The starting design was a nanobody of 112 residues, modelled against a single-stranded DNA-binding protein from Megasphaera, of which the sequence here may be one domain. All structures and outcomes below were computed, and none comes from a binding experiment.

Target sequence: MNLCFISGNLGDDPRNSMTTNGQSVTRFSLASKKKYIDSNGETKEITNWHRIIAWNSLADDATLLSKGDYVEVKGAESTHSYEKDGEKKYITEIVAASITVPLGYFRNKQER

Starting nanobody: EVQLVESGGGLVQAGGSLRLSCVASGIILEDYQMAWYRQPPGNERDWVATIYGERRKAADSVKGRFTVSRDNAKNTLYLQMNSLEPEDTATYYCWDAKNRIWGQGTLVTVSS

In silico complex, binder last:
């Protein structure tokens, strides 16, 4: 089982391109926040950053998103490697199966 | 049969302007998510701008300089390009996201 469920705000505007095989690909970062209470009883917040990749029709839809938009992403982790200066490096992305905008987001975009 | 035909490309000096056109047949542009992409020599096709209904989005690299628009009566998509830079040199393509159809492309060359 490889299932990720991440909600949060876009850290940047989406970047889209078409591969040589004609597949649409869109990438953006998503900031998820978690609150916890520290040893002094104070509420603290940690931000986790996620790299989201979407393909084809979902990638095309994702181009309509903007930095700061709140979304829910369901997908799977995918890690691939590359070489830099003779060293093998790894990058993990979440391959989105769906991107959902909660109803509250719609209300904010329709503000008067 | 859906066809997209781009025009308006050419040679222009840096700082100049061009307007690209994409005439569509076989679809009604108003109902579709339409986009402009560009392909610099030896590279993938990069997203430039998208229009869907009243929503318009542009890539960070062209924000404030390029504007996508649509004339529903002429069933034509436009890309107004201002303050052109040599890095904007590419073949520009019109894209229909629903039918996944490209136009033939129009070459834009920006000389320094």
């Amino acid at each position: 089982m490889n299932l990720c469920f991440i909600s949060g705000n876009l850290g940047d505007d989406p970047r889209n391109s078409m591969t040589t095989n004609g597949q649409s690909v869109t990438r953006f970062s998503l900031a998820s926040k978690k609150k916890y209470i520290d040893s002094n009883g104070e509420t603290k917040e940690i931000t986790n950053w996620h790299r989201i990749i979407a393909w084809n029709s979902l990638a095309d839809d994702a181009t309509l998103l903007s930095k700061g938009d709140y979304v829910e992403v369901k997908g799977a982790e995918s890690t691939h490697s590359y070489e830099k200066d003779g060293e093998k490096k790894y990058i993990t992305e979440i391959v989105a199966a769906s991107i959902t905008v909660p109803l509250g987001y719609f209300r904010n975009k329709q503000e008067r | 049969e859906v066809q997209l035909v781009e025009s308006g490309g050419g040679l222009v000096q840096a700082g100049g302007s061009l307007r690209l056109s994409c005439v569509a047949s076989g679809i009604i542009l108003e109902d579709y998510q339409m986009a402009w992409y560009r392909q610099p020599p030896g590279n993938e096709r990069d997203w430039v701008a998208t229009i869907y209904g009243e929503r318009r989005k542009a890539a960070d690299s062209v924000k404030g300089r390029f504007t996508v628009s649509r004339d529903n009566a002429k069933n034509t998509l436009y890309l107004q390009m201002n303050s052109l830079e040599p890095e904007d040199t590419a073949t520009y393509y019109c894209w229909d996201a629903k039918n996944r159809i490209w136009g033939q492309g129009t070459l834009v060359t920006v000389s320094s």

Residues are numbered sequentially along each chain, without an antibody numbering scheme. The nanobody sat with its framework against a target strand, where its Arg45 and Trp47 made backbone-to-backbone hydrogen bonds with the target's Met18 and Asn16, respectively. Binder Tyr37 lay along that strand and hydrogen bonded to Asn16, while binder Trp95 and Trp102 rested on Met18.

The binder's CDR loops, through Gln33, Tyr52, Lys57, Ala97 and Arg100, met a target helix carrying Asp60, Thr63 and Leu64. Elsewhere, the target's Asp13 formed a salt bridge with binder Lys63 and lay near the like charge of the binder's own Asp60. This design was the first template, meaning the best design so far, on which mutations were made and against which they were judged.

A97S, in CDR3, left predicted binding essentially unchanged. Serine rested on the target's Asp60 as alanine had, and its hydroxyl gained no hydrogen bond. Elsewhere, binder Gln33 lost its bond to target Thr63, and binder Arg100 lost its salt bridge to target Asp60, apparently at little net cost. The template was kept.

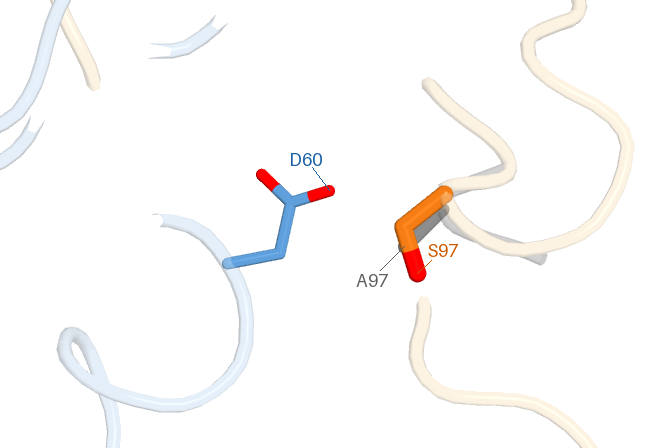
A97S is shown beside target Asp60, with the old side chain in gray, the new one in orange and the target in blue. Throughout, dashed lines are the polar contacts of just the one model drawn; the text follows the consensus of the predictions, so the two can differ.

Q33A, in CDR1, was predicted to impair binding. The glutamine had hydrogen bonded to the backbone of target Asp60 and to Thr63, and had leaned on Leu64. The alanine design could not be placed reliably on the target, so its contacts were unknown. A methyl group was probably too short to reach across to the helix, and the mutation was dropped.

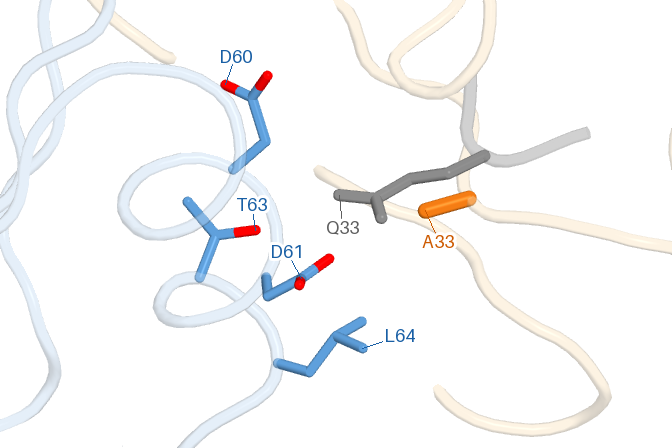
Q33A is shown with target Asp60, Asp61, Thr63 and Leu64.

The combination of Q33K, T50W and W95H was inferior by the score and yielded no dependable pose. It put a charge at binder position 33, placed a large ring where Thr50 of CDR2 had only grazed target Thr63 and Leu64, and shrank the CDR3 ring lying on target Met18. Crowding at the helix or weaker packing on the methionine could have been responsible, but the effects could not be separated.

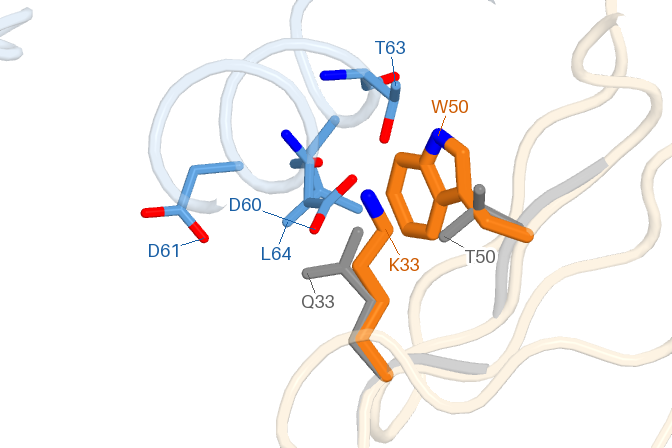
Q33K and T50W, laid onto the template's pose, are shown near target Asp60, Asp61, Thr63 and Leu64.

R100F, in CDR3, was predicted to impair binding severely. Arginine had donated a hydrogen bond to the backbone of target Gly22 and paired with target Asp60. Phenylalanine's side chain can do neither, and the model settled on no clear binding mode. Since the salt bridge had vanished harmlessly in the A97S design, the reach to Gly22 may have been the more important loss.

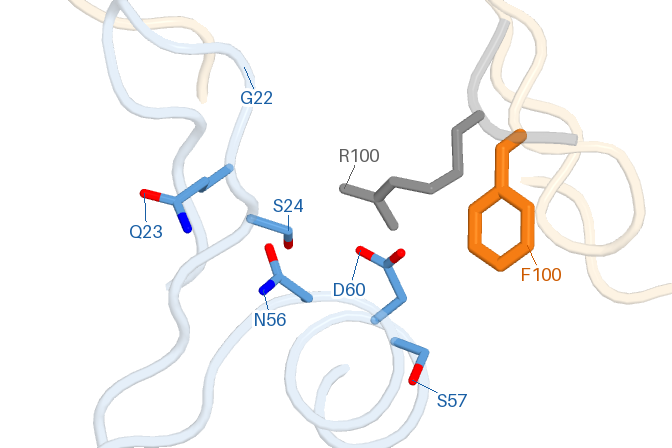
R100F is shown with target Gly22, Gln23, Ser24, Asn56, Ser57 and Asp60.

A design carrying Q33H, T50I and W95Y scored as inferior to the template. Histidine replaced the flexible glutamine at the target helix, isoleucine removed the hydroxyl at binder position 50, and tyrosine offered target Met18 a smaller ring than tryptophan had. The resulting pose was too uncertain to interpret, and no one mutation could be blamed.

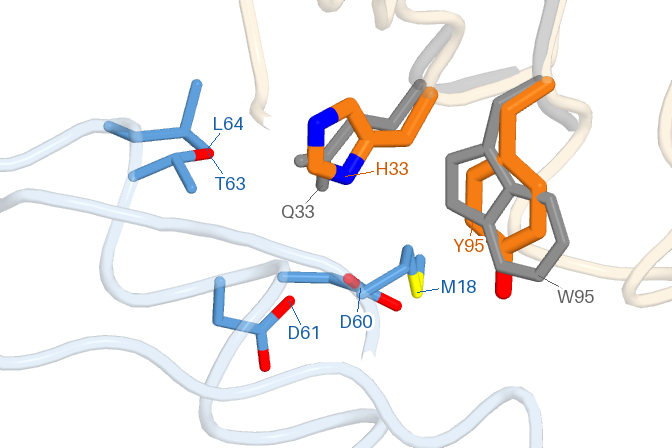
Q33H and W95Y are superimposed on the template's pose, with target Met18, Asp60, Asp61, Thr63 and Leu64.

Together, Q33L, K57L and R100Y were far inferior by the score. Lys57, in CDR2, had lain on target Leu64 and hydrogen bonded to Ser66 and the backbone of Leu65. Leucines at binder positions 33 and 57 could not keep the old side-chain hydrogen bonds, and Arg100 was gone as well. No trustworthy pose emerged. Losing that arginine had been very costly alone, so the result said little about either leucine.

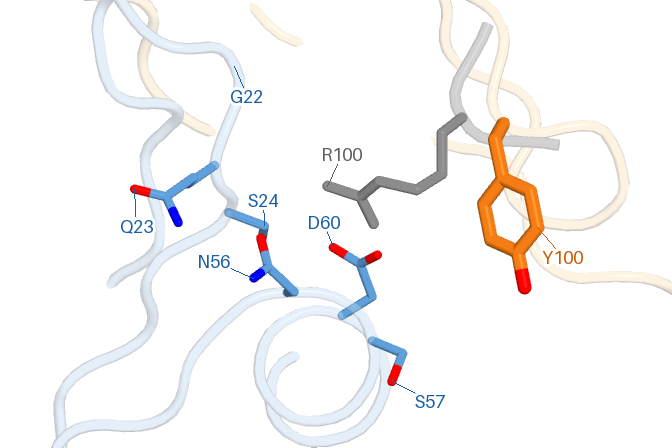
R100Y, placed on the template's pose, is shown with target Gly22, Gln23, Ser24, Asn56, Ser57 and Asp60.

Pairing Q33Y with R100Y was predicted to impair binding, and the nanobody's placement was uncertain. Both of the original binder residues had used flexible polar side chains to contact target Asp60. Tyrosine can donate a hydrogen bond, but its rigid ring may have been unable to aim the hydroxyl at the same partners, and it has no positive charge.

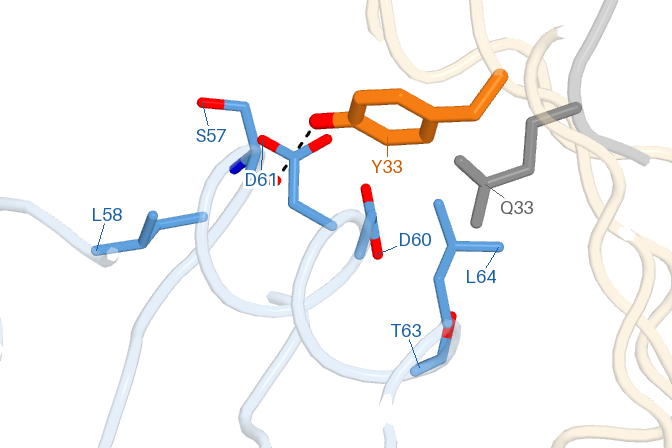
Q33Y is shown with target Ser57, Leu58, Asp60, Asp61, Thr63 and Leu64.

Y52F with A97L gave a design that was inferior by the score. Binder Tyr52, in CDR2, had rested on target Leu64, a contact that phenylalanine could in principle preserve. Leucine at binder position 97 brought a larger nonpolar group to where alanine had touched target Asp60. That seemed the likelier problem, although there was neither a reliable pose nor a single mutant to confirm it.

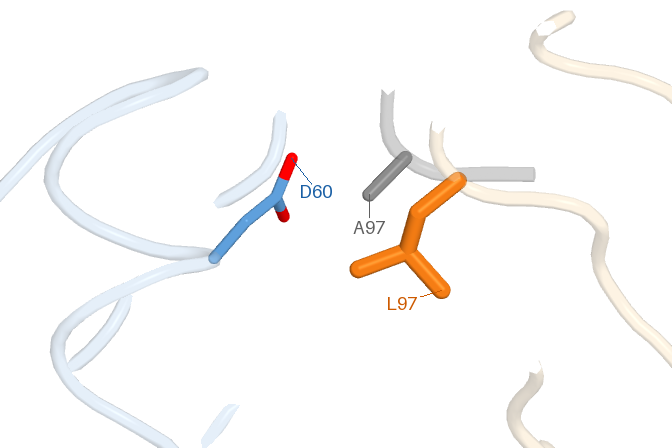
A97L is shown next to target Asp60.

With R100N, predicted binding was strongly impaired, and no convincing complex was modelled. Asparagine is polar, but it is neutral and much shorter than the arginine that had reached target Gly22 and Asp60. Taken with R100F, this suggested that neither bulk nor polarity was enough at this binder position, and that arginine's length and charged, hydrogen-donating tip mattered.

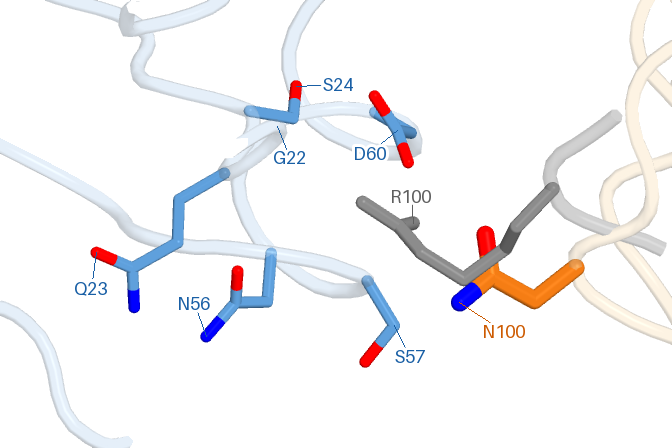
R100N is shown with target Gly22, Gln23, Ser24, Asn56, Ser57 and Asp60.

The design with K57P, A97S and R100S proved far inferior by the score and had no well-defined pose. Proline removed the lysine's means of bonding to target Leu65 and Ser66 and would constrain the binder's backbone, while serine at binder position 100 was probably too short to reach target Gly22. A97S had been neutral alone, so suspicion fell on the other mutations. The starting design remained the template.

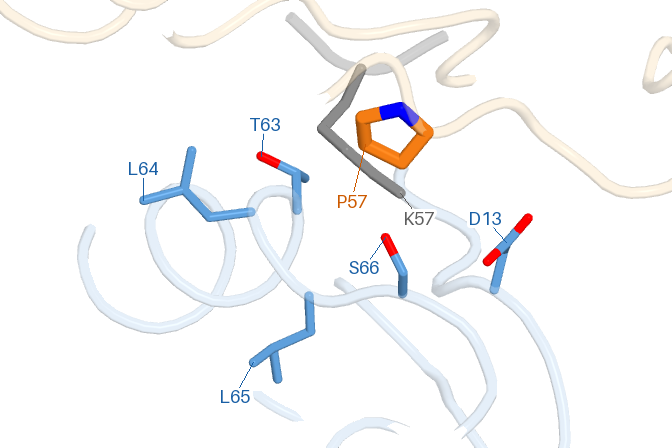
K57P is shown with target Asp13, Thr63, Leu64, Leu65 and Ser66.

K57N, in CDR2, was predicted to improve binding. Like lysine, asparagine touched target Leu64 and bonded to the backbone of Leu65, but it exchanged the bond to Ser66 for one to the backbone of Thr63. Binder Thr50 also gained a hydrogen bond to target Thr63, while binder Gln33 lost its own. A short amide can both donate and accept hydrogen bonds, and it plausibly fitted the exposed backbone at the end of the helix better than a long, mobile lysine. This design became the template.

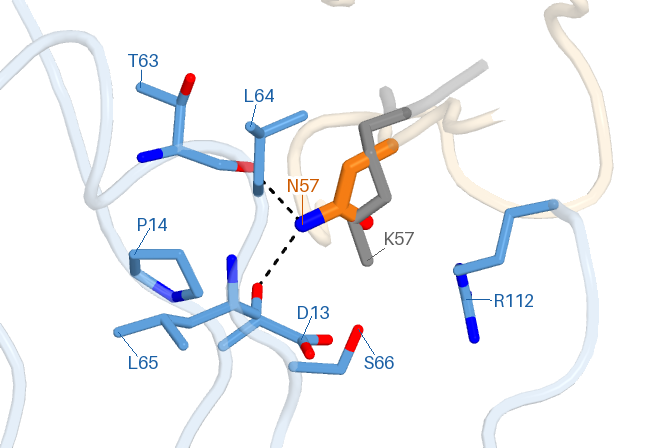
K57N is shown with target Asp13, Pro14, Thr63, Leu64, Leu65, Ser66 and Arg112.

Adding Q33L and A97S produced a design that was superior by the score. In the template, binder Gln33 had touched target Asp60 and bonded to its backbone. Leucine gave up that bond but lay against both Asp60 and Leu64, offering a nonpolar partner to the target's leucine. Binder Ser97 kept alanine's contact with target Asp60 and this time hydrogen bonded to it.

Serine's neutral result on the starting design hinted that leucine mattered here, but the template had changed since, so the credit could not be divided. Both mutations were carried forward.

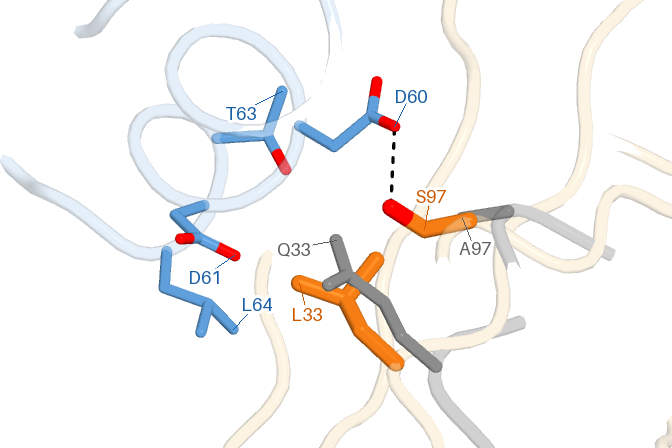
Q33L and A97S are shown with target Asp60, Asp61, Thr63 and Leu64.

N57Q combined with S97E was predicted to impair binding greatly, leaving no credible pose. Glutamine lengthened the amide that had bonded to the backbone of target Thr63 and Leu65, perhaps spoiling its fit. Glutamate replaced a hydrogen-bond donor next to target Asp60 with a negative charge, which would be expected to repel it. Either could explain the loss, and neither was kept.

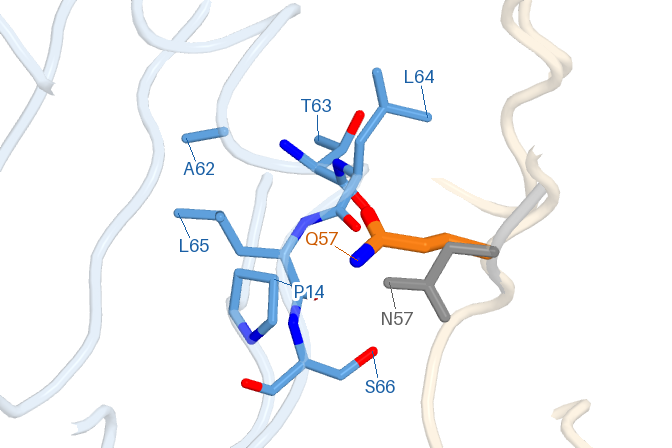
N57Q is overlaid on the template's pose, with target Pro14, Ala62, Thr63, Leu64, Leu65 and Ser66.

By the score, the set of L33M, T50P and W95F was inferior. Methionine kept leucine's contacts with target Asp60 and Leu64. Proline touched target Thr63 and Leu64 but lacked threonine's hydrogen bond to Thr63. Phenylalanine still lay on target Met18, yet could not make the bond that the tryptophan had formed with target Asp60 in this template. Binder Tyr37 also lost contact with target Ser17. Much of the packing survived, so the missing hydrogen bonds were a reasonable explanation for the decline.

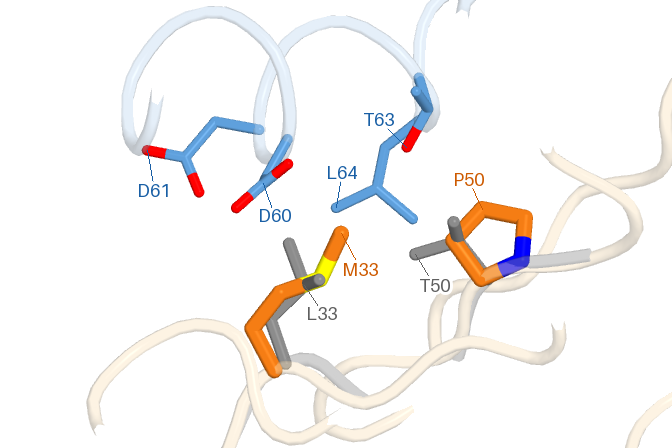
L33M and T50P are shown with target Asp60, Asp61, Thr63 and Leu64.

Y32N, R55L and K98N, made together, were predicted to improve binding. Binder positions 32 in CDR1 and 98 in CDR3 had no steady contact with the target before or after. Arg55, in CDR2, had bonded to the backbone of target Leu64 but sat close to the like charge of target Lys109. Leucine instead nestled against Leu64, Phe106 and Lys109.

Trading repulsion for nonpolar packing was the most visible explanation, although indirect effects of the two asparagines could not be excluded. All three mutations entered the template.

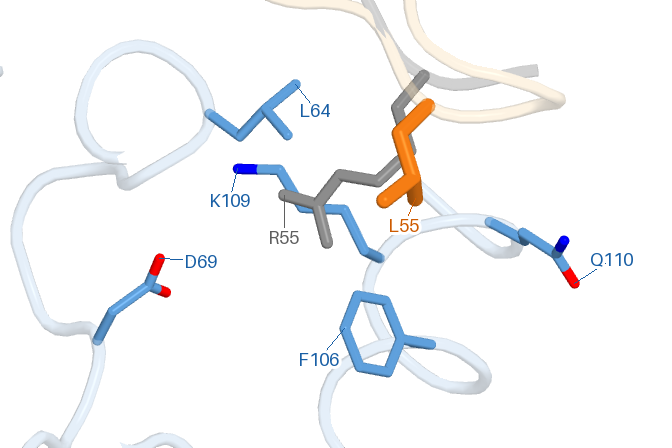
R55L is shown with target Leu64, Asp69, Phe106, Lys109 and Gln110.

L33Y alone was inferior by the score. Leucine had covered target Asp60, Asp61 and Leu64. Tyrosine still touched Asp60 and added hydrogen bonds to its backbone and to Thr63, but it lost the packing on Asp61 and Leu64, and binder Trp95 lost its bond to target Asp60. The new polar contacts apparently did not repay the loss of leucine's fit along the helix, so Leu33 stayed.

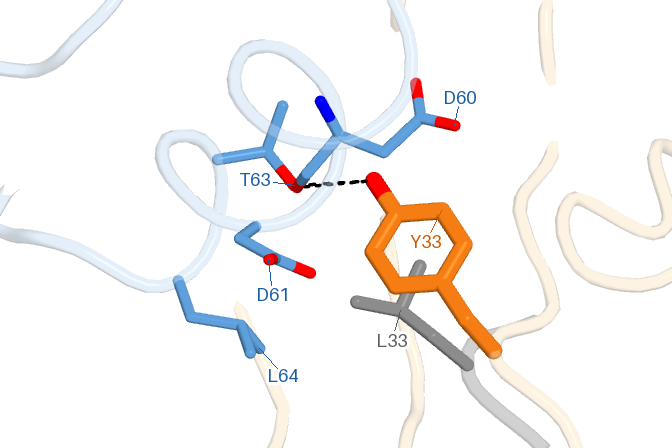
L33Y is shown with target Asp60, Asp61, Thr63 and Leu64.

E54W with R56S, both in CDR2, scored about level with the template. Glutamate had only brushed target Gln110, whereas tryptophan lay against Phe106, Lys109 and Gln110. Arginine had scarcely reached target Lys109, and the serine made a backbone hydrogen bond to target Arg112. However, binder Leu55 lost its contact with Phe106, so the tryptophan may have partly replaced existing packing. The pair was not adopted.

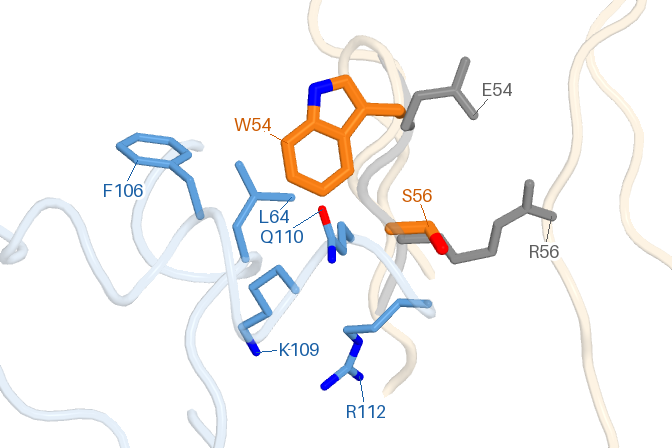
E54W and R56S are shown with target Leu64, Phe106, Lys109, Gln110 and Arg112.

L33Q together with R56I was predicted to impair binding. The restored glutamine bonded to the backbone of target Asp60 but gave up leucine's packing on Asp60, Asp61 and Leu64. Binder Arg100 regained its salt bridge with target Asp60, while binder Trp95 lost its hydrogen bond there. Isoleucine, like the arginine before it, hardly touched target Lys109. Position 33 was therefore the likelier cause, in line with L33Y, and the template was retained.

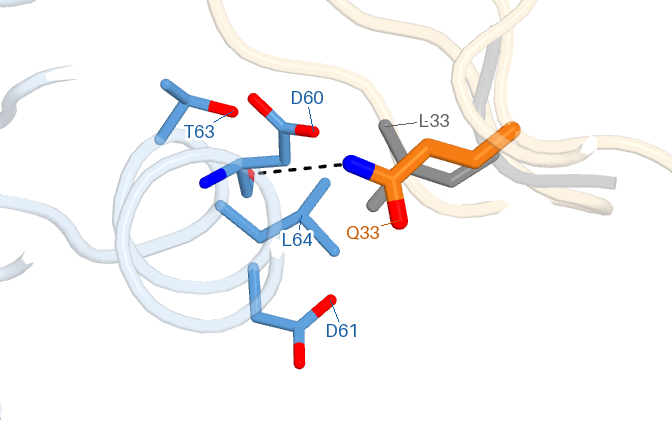
L33Q is shown with target Asp60, Asp61, Thr63 and Leu64.

The best design overall carried Y32N, Q33L, R55L, K57N, A97S and K98N. It was far superior to the starting design by the score, and its interface was predicted with confidence.

Final nanobody: EVQLVESGGGLVQAGGSLRLSCVASGIILEDNLMAWYRQPPGNERDWVATIYGELRNAADSVKGRFTVSRDNAKNTLYLQMNSLEPEDTATYYCWDSNNRIWGQGTLVTVSS

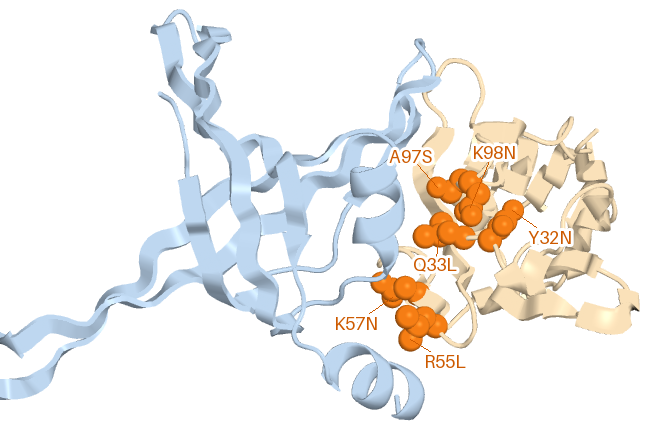
The final complex is shown with the target in pale blue, the binder in pale orange and the side chains that differ from the start as orange spheres.

For this target, the predictions favored a binder that held both the strand from Asn16 to Met18 and the helix from Asp60 to Leu64. The strand was held by backbone pairing from binder Arg45 and Trp47 and by aromatic packing from Tyr37, Trp47, Trp95 and Trp102, though of these only Trp95 was varied. Around target Leu64, the favored arrangement was nonpolar, with leucines at binder positions 33 and 55 alongside Tyr52, and Leu55 extending to target Phe106 and Lys109.

Short polar side chains suited the end of the helix, with binder Thr50 bonding to target Thr63 and binder Asn57 to the nearby backbone. Target Asp60 was best met by neutral donors, binder Ser97 and Trp95. Binder Arg100, reaching the backbone of target Gly22, belonged with these, since every design lacking it scored as inferior.

The predictions argued against alanine or tyrosine at binder position 33, even when tyrosine added hydrogen bonds. Less firmly, because the evidence came from combined mutations, they disfavored bulk or negative charge at position 97, replacement of Thr50 or Trp95, and a positive charge at position 55 beside the target's Lys109.